# Ornithine carbamoyltransferase and an antibody Fv: what makes the binding better?

Target, ornithine carbamoyltransferase from Bartonella: MQLGYSETIADTARVLSRFVDIVILRTTKHQRMLELAQYAQIPVINALTDDTHPCQILADILTYEEHRGPITGKILAWLGDGNNVLHSLIEAAALFGFHLHVATPKGSEPQEQFLHWARERGAYLTLTHKSSKSSSRC

Starting design, VH then VL, with residues counted straight along each chain: VH: EVQLQQFGAELVKPGASVKISCKASGYTFTDYYMDWVKQSHGKSLEWIGDIDPDNGETVYNQKFKGKATLTVDKSSSTAYMELRSLTSEDTAIYYCARDIHMSLDHWGQGTSVTVSS VL: DIVMTQSPSSLSVSAGEKVTMSCKSSQSLVLGDFPFPFVAWYQQKPGQPPKLLISGFLRRQSGVPDRFTGSGSGTDFTLTISSVQAEDLAVYYCQNLDVDNTTFGAGTKLELK

Predicted structure:
């Protein structure tokens, strides 16, 4: 039994469930994603597969609003490599008025043009990455 | 319009128990954790624990395990804290506070508990 | 438990001055390999309960004046008041946002000359 390993995933899920309203996870470690989703008390969306599309993420947001109320003012966390789905979420943060916290590995950060576009429209975005906390807030 | 109503004072004897209340209004009671915080005169804030009003699950500061018991009554939107085996060290102001994303965004006015012979 | 150490314990300044107060955690505030800004700041005026100023993610709460700014990462966090006003007389507390045992600093008392 890997007590430390399993307890670490459960601890992560408990922390995320208390800090944010939705987690969007892009990871190649499928078993860790399943364990996180099992322990989390908030929606966990897998953004890894080729079937994950910007339209699917928007549909998931609409489903959240049907069951949990407006997404305006809520906190979403993205964990994993940046991609076009992340860029669509950054744009959606401006359009729907939710806070997006973006945690990516160094070198996989979202493109500045999307951050700039969203921030000009009032989006509240915070960024961090593994090697150091991002300081790029203009 | 979010309000957490606490009553102002309790005078109790050593060794007794006290149960203090926190009535919530202006929001959906079961959507937010409720936290309890102790403040002794001239001292900082100490977190006692929290309760999820939806399912009654609690987390306690180790220091207060066995001292405090947190409960809720969903039908009246009221949170309770019972303090047992009171001593002079329990004399303090006790706050309830609404918890959103781990931050305490609304606080009751506090209940002053005085433990005296 | 994570200890939150605030400094200075008190400040005495003139209205209009810039004030900076420090909060240092005994452990880096992270989730896994990612630093998250897991600190909140509260203002407590005499005879009142604490009031949330800055929530996690360094977010200023609605109704809090723009002169209040939270910053910092890792173990070092700062609350800045850009131009102190008379109504800012209070004790300021930082909070570690640990889901298992959230802790508060001892406070920084702000006085006006």
């Amino acid at each position: 039994m890997q007590l430390g390993y399993s307890e670490t995933i459960a601890d992560t899920a408990r922390v995320l469930s208390r800090f944010v309203d939705i987690v969007i996870l892009r990871t190649t470690k499928h078993q860790r994603m399943l364990e996180l989703a099992q322990y989390a008390q908030i929606p966990v969306i897998n953004a890894l597969t080729d079937d994950t599309h910007p339209c699917q993420i928007l549909a998931d947001i609409l489903t959240y609003e049907e069951h949990r109320g407006p997404i305006t003012g809520k906190i979403l966390a993205w964990l994993g490599d940046g991609n076009n789905v992340l860029h669509s979420l950054i744009e959606a943060a401006a359009l729907f008025g939710f806070h997006l916290h973006v945690a990516t590995p160094k070198g996989s950060e979202p493109q500045e043009q999307f951050l700039h576009w969203a921030r000009e429209r009032g989006a509240y975005l915070t960024l961090t990455h593994k090697s150091s906390k991002s300081s790029s807030r203009c | 319009e979010v309000q957490l109503q606490q009553f102002g004072a309790e005078l109790v004897k050593p060794g007794a128990s006290v149960k203090i209340s926190c009535k919530a209004s202006g929001y959906t009671f079961t959507d937010y954790y409720m936290d309890w915080v102790k403040q002794s005169h001239g001292k900082s804030l100490e977190w006692i624990g929290d309760i999820d009003p939806d399912n009654g699950e609690t987390v306690y500061n180790q220091k207060f395990k066995g001292k405090a018991t947190l409960t809720v009554d969903k039908s009246s939107s009221t949170a309770y804290m019972e303090l047992r085996s009171l001593t002079s060290e329990d004399t303090a102001i006790y706050y309830c506070a609404r918890d959103i994303h781990m931050s305490l965004d609304h606080w009751g006015q506090g209940t002053s508990v005085t433990v005296s012979s | 438990d994570i200890v939150m150490t605030q400094s200075p314990s008190s400040l005495s300044v003139s209205a209009g001055e810039k004030v900076t107060m420090s909060c240092k955690s005994s452990q880096s505030l992270v989730l896994g390999d990612f630093p998250f800004p897991f600190v909140a700041w509260y203002q407590q005026k005499p005879g009142q309960p604490p009031k949330l100023l800055i929530s996690g993610f360094l977010r200023r709460q609605s109704g809090v004046p723009d002169r209040f700014t939270g910053s910092g990462s890792g173990t070092d966090f700062t609350l800045t008041i850009s131009s102190v006003q008379a109504e800012d007389l209070a004790v300021y507390y930082c909070q570690n946002l640990d889901v298992d045992n959230t802790t508060f600093g001892a406070g920084t008392k702000l006085e006006l000359k």

Every structure and every binding outcome below is computed; none has been measured.

1. What happens if we take away two aromatic rings at once? The first round is VH Y33→E/VL F57→G. In the starting design, which is our first reference, VH Y33 packs on the target's R18, and VL F57 lies against the target's V20, I75, H99 and H101. Judge the double variant: does predicted binding to the target drop? Yes, it drops, and the reference stays as it was. The model places neither new residue with confidence. Glycine has no side chain to replace the lost ring, which may be part of the trouble, but the two swaps can't be separated here.

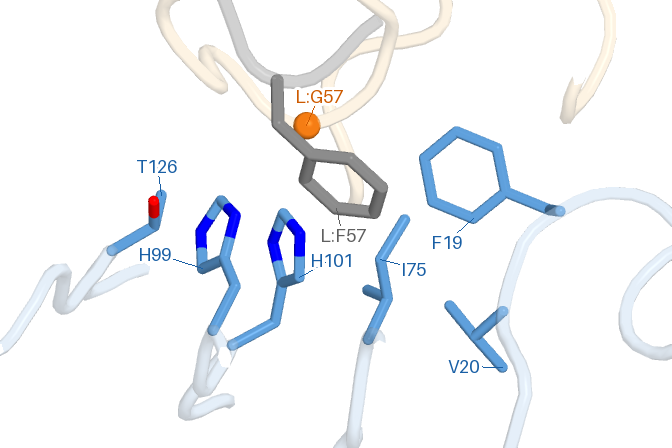
VL F57→G near the target's V20, I75, H99 and H101, with the old side chain in gray, the new one in orange and the target's residues in blue. Each close-up shows one of several predicted models, with close polar atoms joined by dashes; a bond that most other predictions lack is treated as absent in the text.

2. Now the reverse: what if we add a side chain where there is none? The swap is VL G32→L, and the glycine makes no steady contact with the target. Does the binder bind the target better with it? Yes, better, by the model's reckoning, so L32 joins the reference. The leucine packs on the target's T12 and L79, and nearby VL L29 now rests on the target's F19. Probably a greasy side chain simply covers surface that glycine left bare.

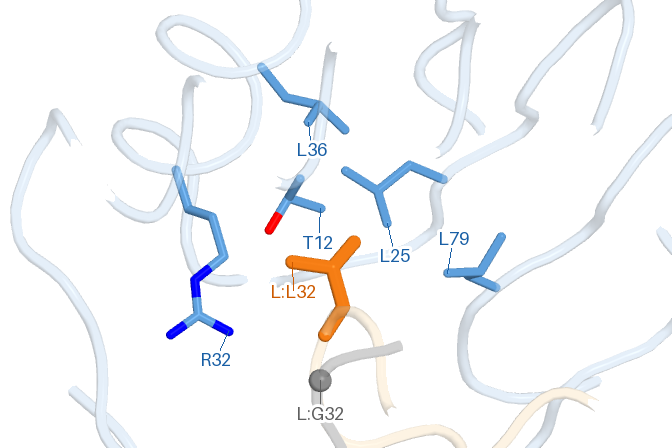
VL G32→L, drawn with the target's T12, L25, R32, L36 and L79.

3. Does position 32 care what kind of side chain it gets? This round is VL L32→Q/D100→Y. L32 has the contacts we just met, with T12 and L79, while VL D100 forms a salt bridge with the target's R14. How is the predicted favourability of binding affected? It goes down, and by a large margin, so the reference keeps both old residues. Neither newcomer finds a confident place. One swap trades grease for polarity and the other gives up a charge that suits arginine; either or both could be to blame.

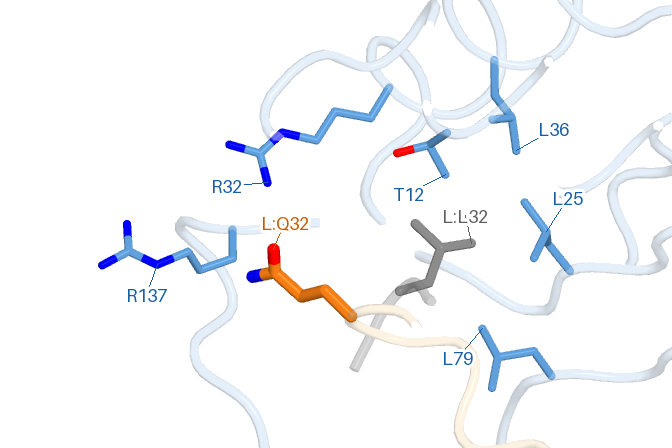
VL L32→Q, drawn with the target's T12, L25, R32, L36, L79 and R137.

4. Can an arginine and a leucine at the edge of the light chain's footprint be exchanged? We try VL R59→I/L97→Y. R59 packs on the target's Y124 and hydrogen-bonds to it through its own backbone; L97 packs on the target's F19. Does predicted binding drop? No, it holds about steady, and the reference is unchanged. I59 now touches the target's I75, H99 and Y124, and Y97 reaches V15 as well as F19. Yet VL F57 and L58 lose their backbone hydrogen bonds to Y124, so gains and losses may roughly cancel.

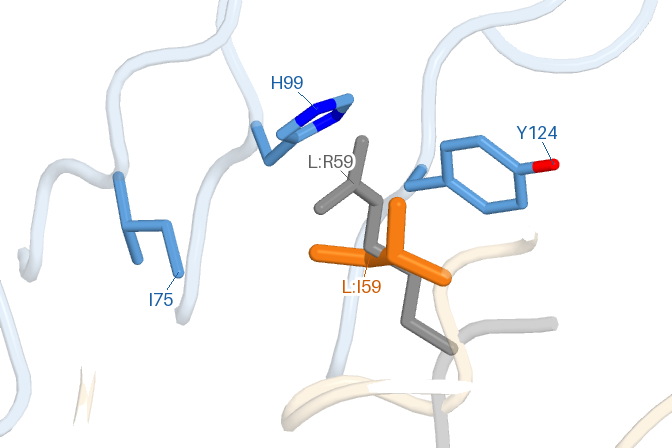
VL R59→I beside the target's I75, H99 and Y124.

5. What does the heavy chain's H101 need to be? It packs on the target's F19, V20, D21 and I75, with a hydrogen bond to D21. Suppose we make it lysine, VH H101→K. Does the binder bind any better? No, about the same is the prediction, and histidine stays in the reference. K101 keeps its packing on F19, V20 and I75 and forms a salt bridge with D21. A positive charge facing an acidic residue is a likely stand-in for the lost hydrogen bond.

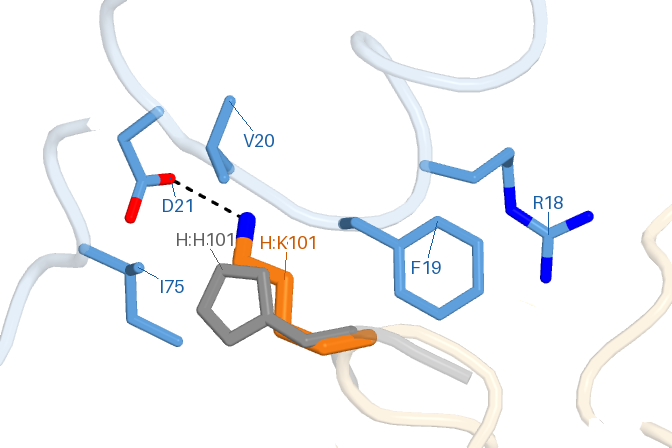
VH H101→K, drawn with the target's R18, F19, V20, D21 and I75.

6. How much can one hydroxyl matter? Take VL F34→Y/F57→Y. F34 packs on the target's A103, T104, H129 and K130; F57 packs on V20, I75 and H101, and its backbone hydrogen-bonds to Y124. How does the computed favourability respond? It goes down, far down, and the reference keeps both phenylalanines. Neither tyrosine is placed with confidence, so the contacts can't explain the fall. A polar group may sit badly at one site or at both, and this round can't say which.

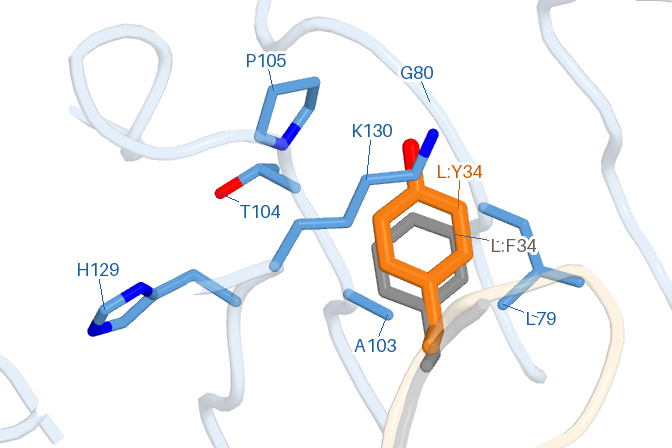
VL F34→Y, drawn with the target's L79, G80, A103, T104, P105, H129 and K130.

7. What if a proline in the first light-chain loop gives way? The round is VL P35→E/R59→I. P35 offers a backbone hydrogen bond to the target's T128, and R59 has the same Y124 contacts as before. Judge the pair: does predicted binding drop? No, it climbs, and both swaps enter the reference. E35 keeps the bond to T128, adds a backbone-to-backbone one with H129 and packs on S131. I59 again covers I75, H99 and Y124. Proline's backbone is the poorer hydrogen-bonding partner, which may help explain the gain, though I59 arrived at the same time.

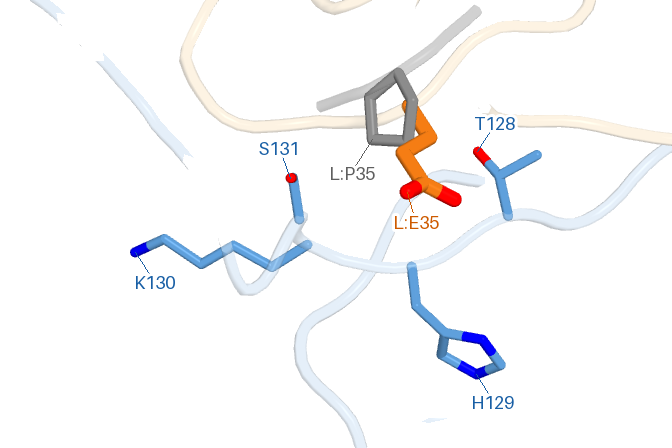
VL P35→E, drawn with the target's T128, H129, K130 and S131.

8. Must VL F38 be aromatic? It packs on the target's L3 and F19, and the swap is F38→L. Does the binder bind better with leucine? No, about the same, the model says, and phenylalanine stays. L38 still packs on F19 but lets go of L3. Elsewhere E35 loses its backbone bond with H129, while VL V99 picks up F19. Both side chains are greasy, which probably explains why so little changes.

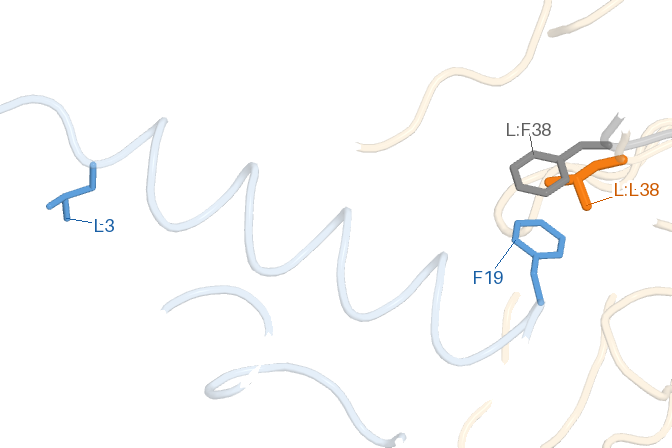
VL F38→L beside the target's L3 and F19.

9. Back to the heavy chain: if lysine can replace H101, can asparagine? Here it comes with a second swap, VH H101→N/VL D33→G. H101 still engages F19, V20, D21 and I75. VL D33 packs on the target's K130 and shares a backbone-to-backbone hydrogen bond with S131. How is predicted favourability affected? It goes down, and the reference is unchanged. N101's side chain hydrogen-bonds to the backbone of F19, but its contact with D21 is gone. G33 keeps the backbone bond and loses K130. Either loss could contribute.

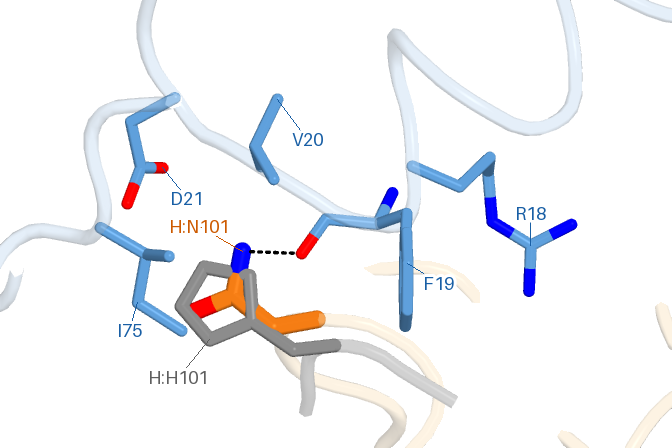
VH H101→N, drawn with the target's R18, F19, V20, D21 and I75.

10. Remember F34→Y from round 6? It returns with a different partner: VL V30→Y/F34→Y. V30 packs on the target's S131, and F34 on L79, A103, T104, P105 and K130. Does predicted binding drop this time? No, it climbs, and both tyrosines are carried forward. Y30 stays on S131; Y34 gains G80 and gives up P105. E35's backbone now also hydrogen-bonds to the target's H101. Tyrosine can pack and tolerate polar surroundings, which may suit this mixed patch, but the two swaps share the credit.

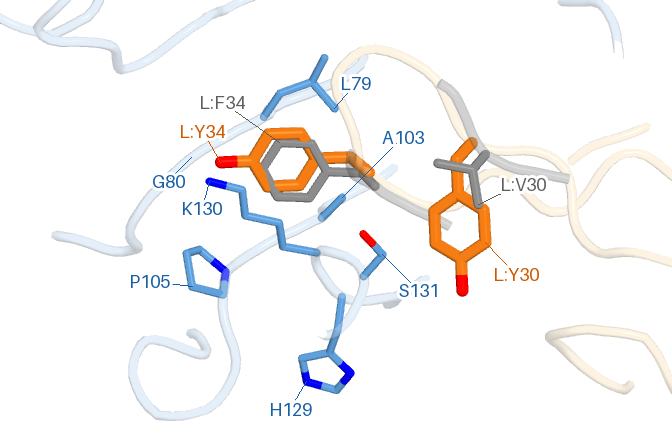
VL V30→Y/F34→Y, drawn with the target's L79, G80, A103, P105, H129, K130 and S131.

11. What if the heavy chain gives up an acid as well? The round is VH D99→N/H101→N. D99 forms a salt bridge with the target's R18, and H101 holds D21 as before. Is the double variant a better binder? No, worse, on the model's account, so neither swap is kept. N99 makes only slight contact with R18, and N101 again turns to the backbone of F19 and leaves D21. Asparagine carries no charge to offer R18, a plausible cost, though its share is hidden behind the other swap.

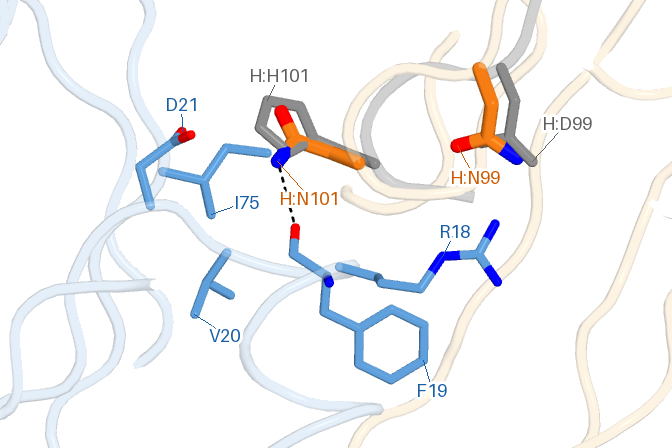
VH D99→N/H101→N, drawn with the target's R18, F19, V20, D21 and I75.

12. Can we take Y34's hydroxyl away again? We try VL Y34→F/R60→D. Y34 packs on L79, G80, A103, T104 and K130; R60 makes only marginal contact with Y124. What becomes of the predicted favourability? It goes down a long way, and the reference holds. F34 returns to P105 and H129 but leaves L79 and G80, while D60 touches Y124 as lightly as R60 did. The whole pose shifts, and E35 loses its backbone bond to the target's H101. The lost hydroxyl or the reversed charge might be responsible.

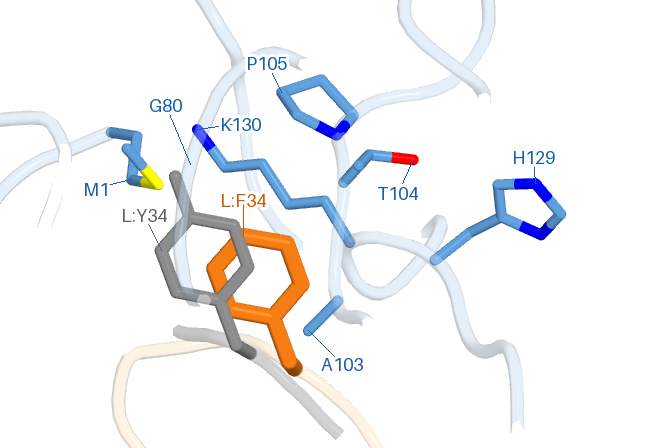
VL Y34→F, drawn with the target's M1, G80, A103, T104, P105, H129 and K130.

13. Asparagine at VH 101 has always had company. What does H101→N do alone, with the histidine still packed on F19, V20, D21 and I75 and bonded to D21? Judge it: does predicted binding drop? Yes, it drops, and histidine stays. N101 bonds to the backbone of F19 and packs on F19 and I75, but misses V20 and D21. The side chain is smaller and uncharged, and losing the acidic partner is the likely cost.

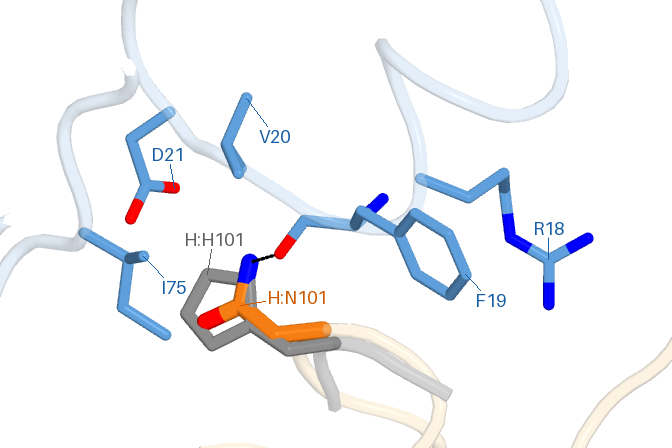
VH H101→N as a single swap, drawn with the target's R18, F19, V20, D21 and I75.

14. What about residues that touch nothing steadily? The round is VH D52→N/VL D100→E, and in the present reference neither aspartate has a lasting contact with the target. Does the binder bind better with the pair? No, about the same, the model expects, and the reference is unchanged. The new residues make no steady contact either, which fits the quiet result. Note that D100→E keeps the negative charge.

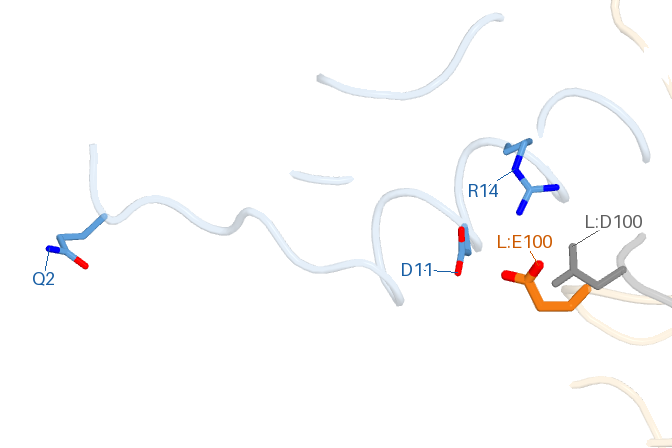
VL D100→E, drawn with the target's Q2, D11 and R14.

15. Is a bigger greasy side chain a better one? VL L31 packs on the target's V15 and L16, and the swap is L31→F. How is computed favourability affected? It goes down, so leucine stays. Yet F31 touches T12 and F19 as well as V15 and L16, so the contacts don't explain the loss. Perhaps the bulkier ring fits at some cost that a contact list doesn't show.

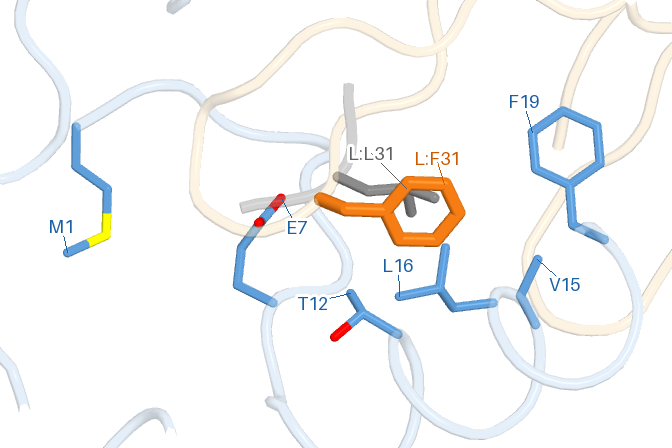
VL L31→F, drawn with the target's M1, E7, T12, V15, L16 and F19.

16. Can another proline in that loop be replaced? VL P37 packs on the target's H101, and we try P37→K. Does predicted binding drop? No, it holds about steady, and proline stays. K37 leaves H101 for T126 and T128, and the backbone of F57 gains a hydrogen bond to T126. One set of contacts has probably been traded for another of similar worth.

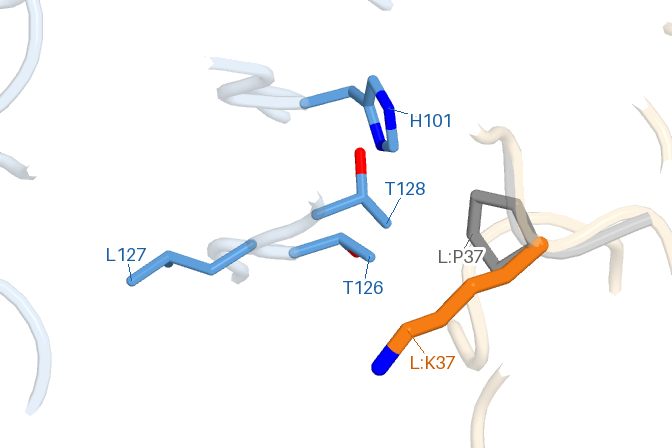
VL P37→K, drawn with the target's H101, T126, L127 and T128.

So where does the reference stand? The overall best is the design from round 10, with VL V30→Y, G32→L, F34→Y, P35→E and R59→I, and it is predicted to bind far better than the start.

Final design, VH then VL: VH: EVQLQQFGAELVKPGASVKISCKASGYTFTDYYMDWVKQSHGKSLEWIGDIDPDNGETVYNQKFKGKATLTVDKSSSTAYMELRSLTSEDTAIYYCARDIHMSLDHWGQGTSVTVSS VL: DIVMTQSPSSLSVSAGEKVTMSCKSSQSLYLLDYEFPFVAWYQQKPGQPPKLLISGFLIRQSGVPDRFTGSGSGTDFTLTISSVQAEDLAVYYCQNLDVDNTTFGAGTKLELK

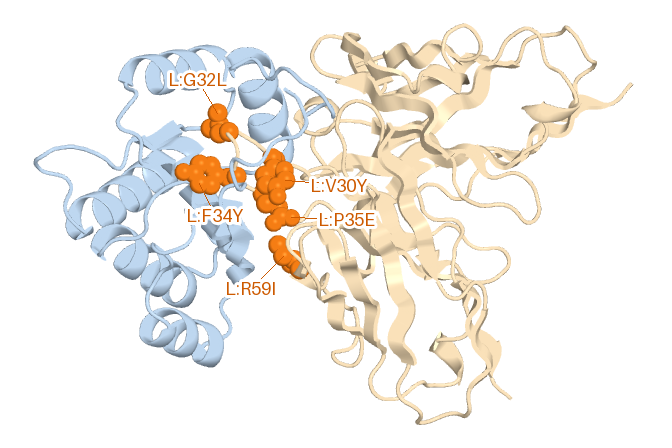
The whole final complex, with the target in pale blue, the binder in pale orange and the side chains that differ from the start shown as orange spheres.

What, then, does this target want from a binder? On the heavy chain, the predictions favor acids facing the target's R18: D50, never tested, and D99, whose loss was tried only alongside another swap. VH 101 should reach D21. Histidine and lysine both do, while asparagine does not and is predicted worse even alone.

On the light chain, position 32 favors a greasy leucine over glycine, and glutamine looks risky, though it was tried only with a second swap. Position 31 favors leucine over the larger phenylalanine. Position 57 seems to want its phenylalanine: glycine and tyrosine both appeared in losing rounds, each with a partner. Tyrosines at 30 and 34 are favored as a pair, and glutamate at 35 together with isoleucine at 59; how each pair divides its credit is unknown. Positions 37 and 38 look tolerant of the one swap tried at each.

What should we avoid? Losing the partner for D21, leaving greasy surface uncovered, and assuming that more contact always means better binding.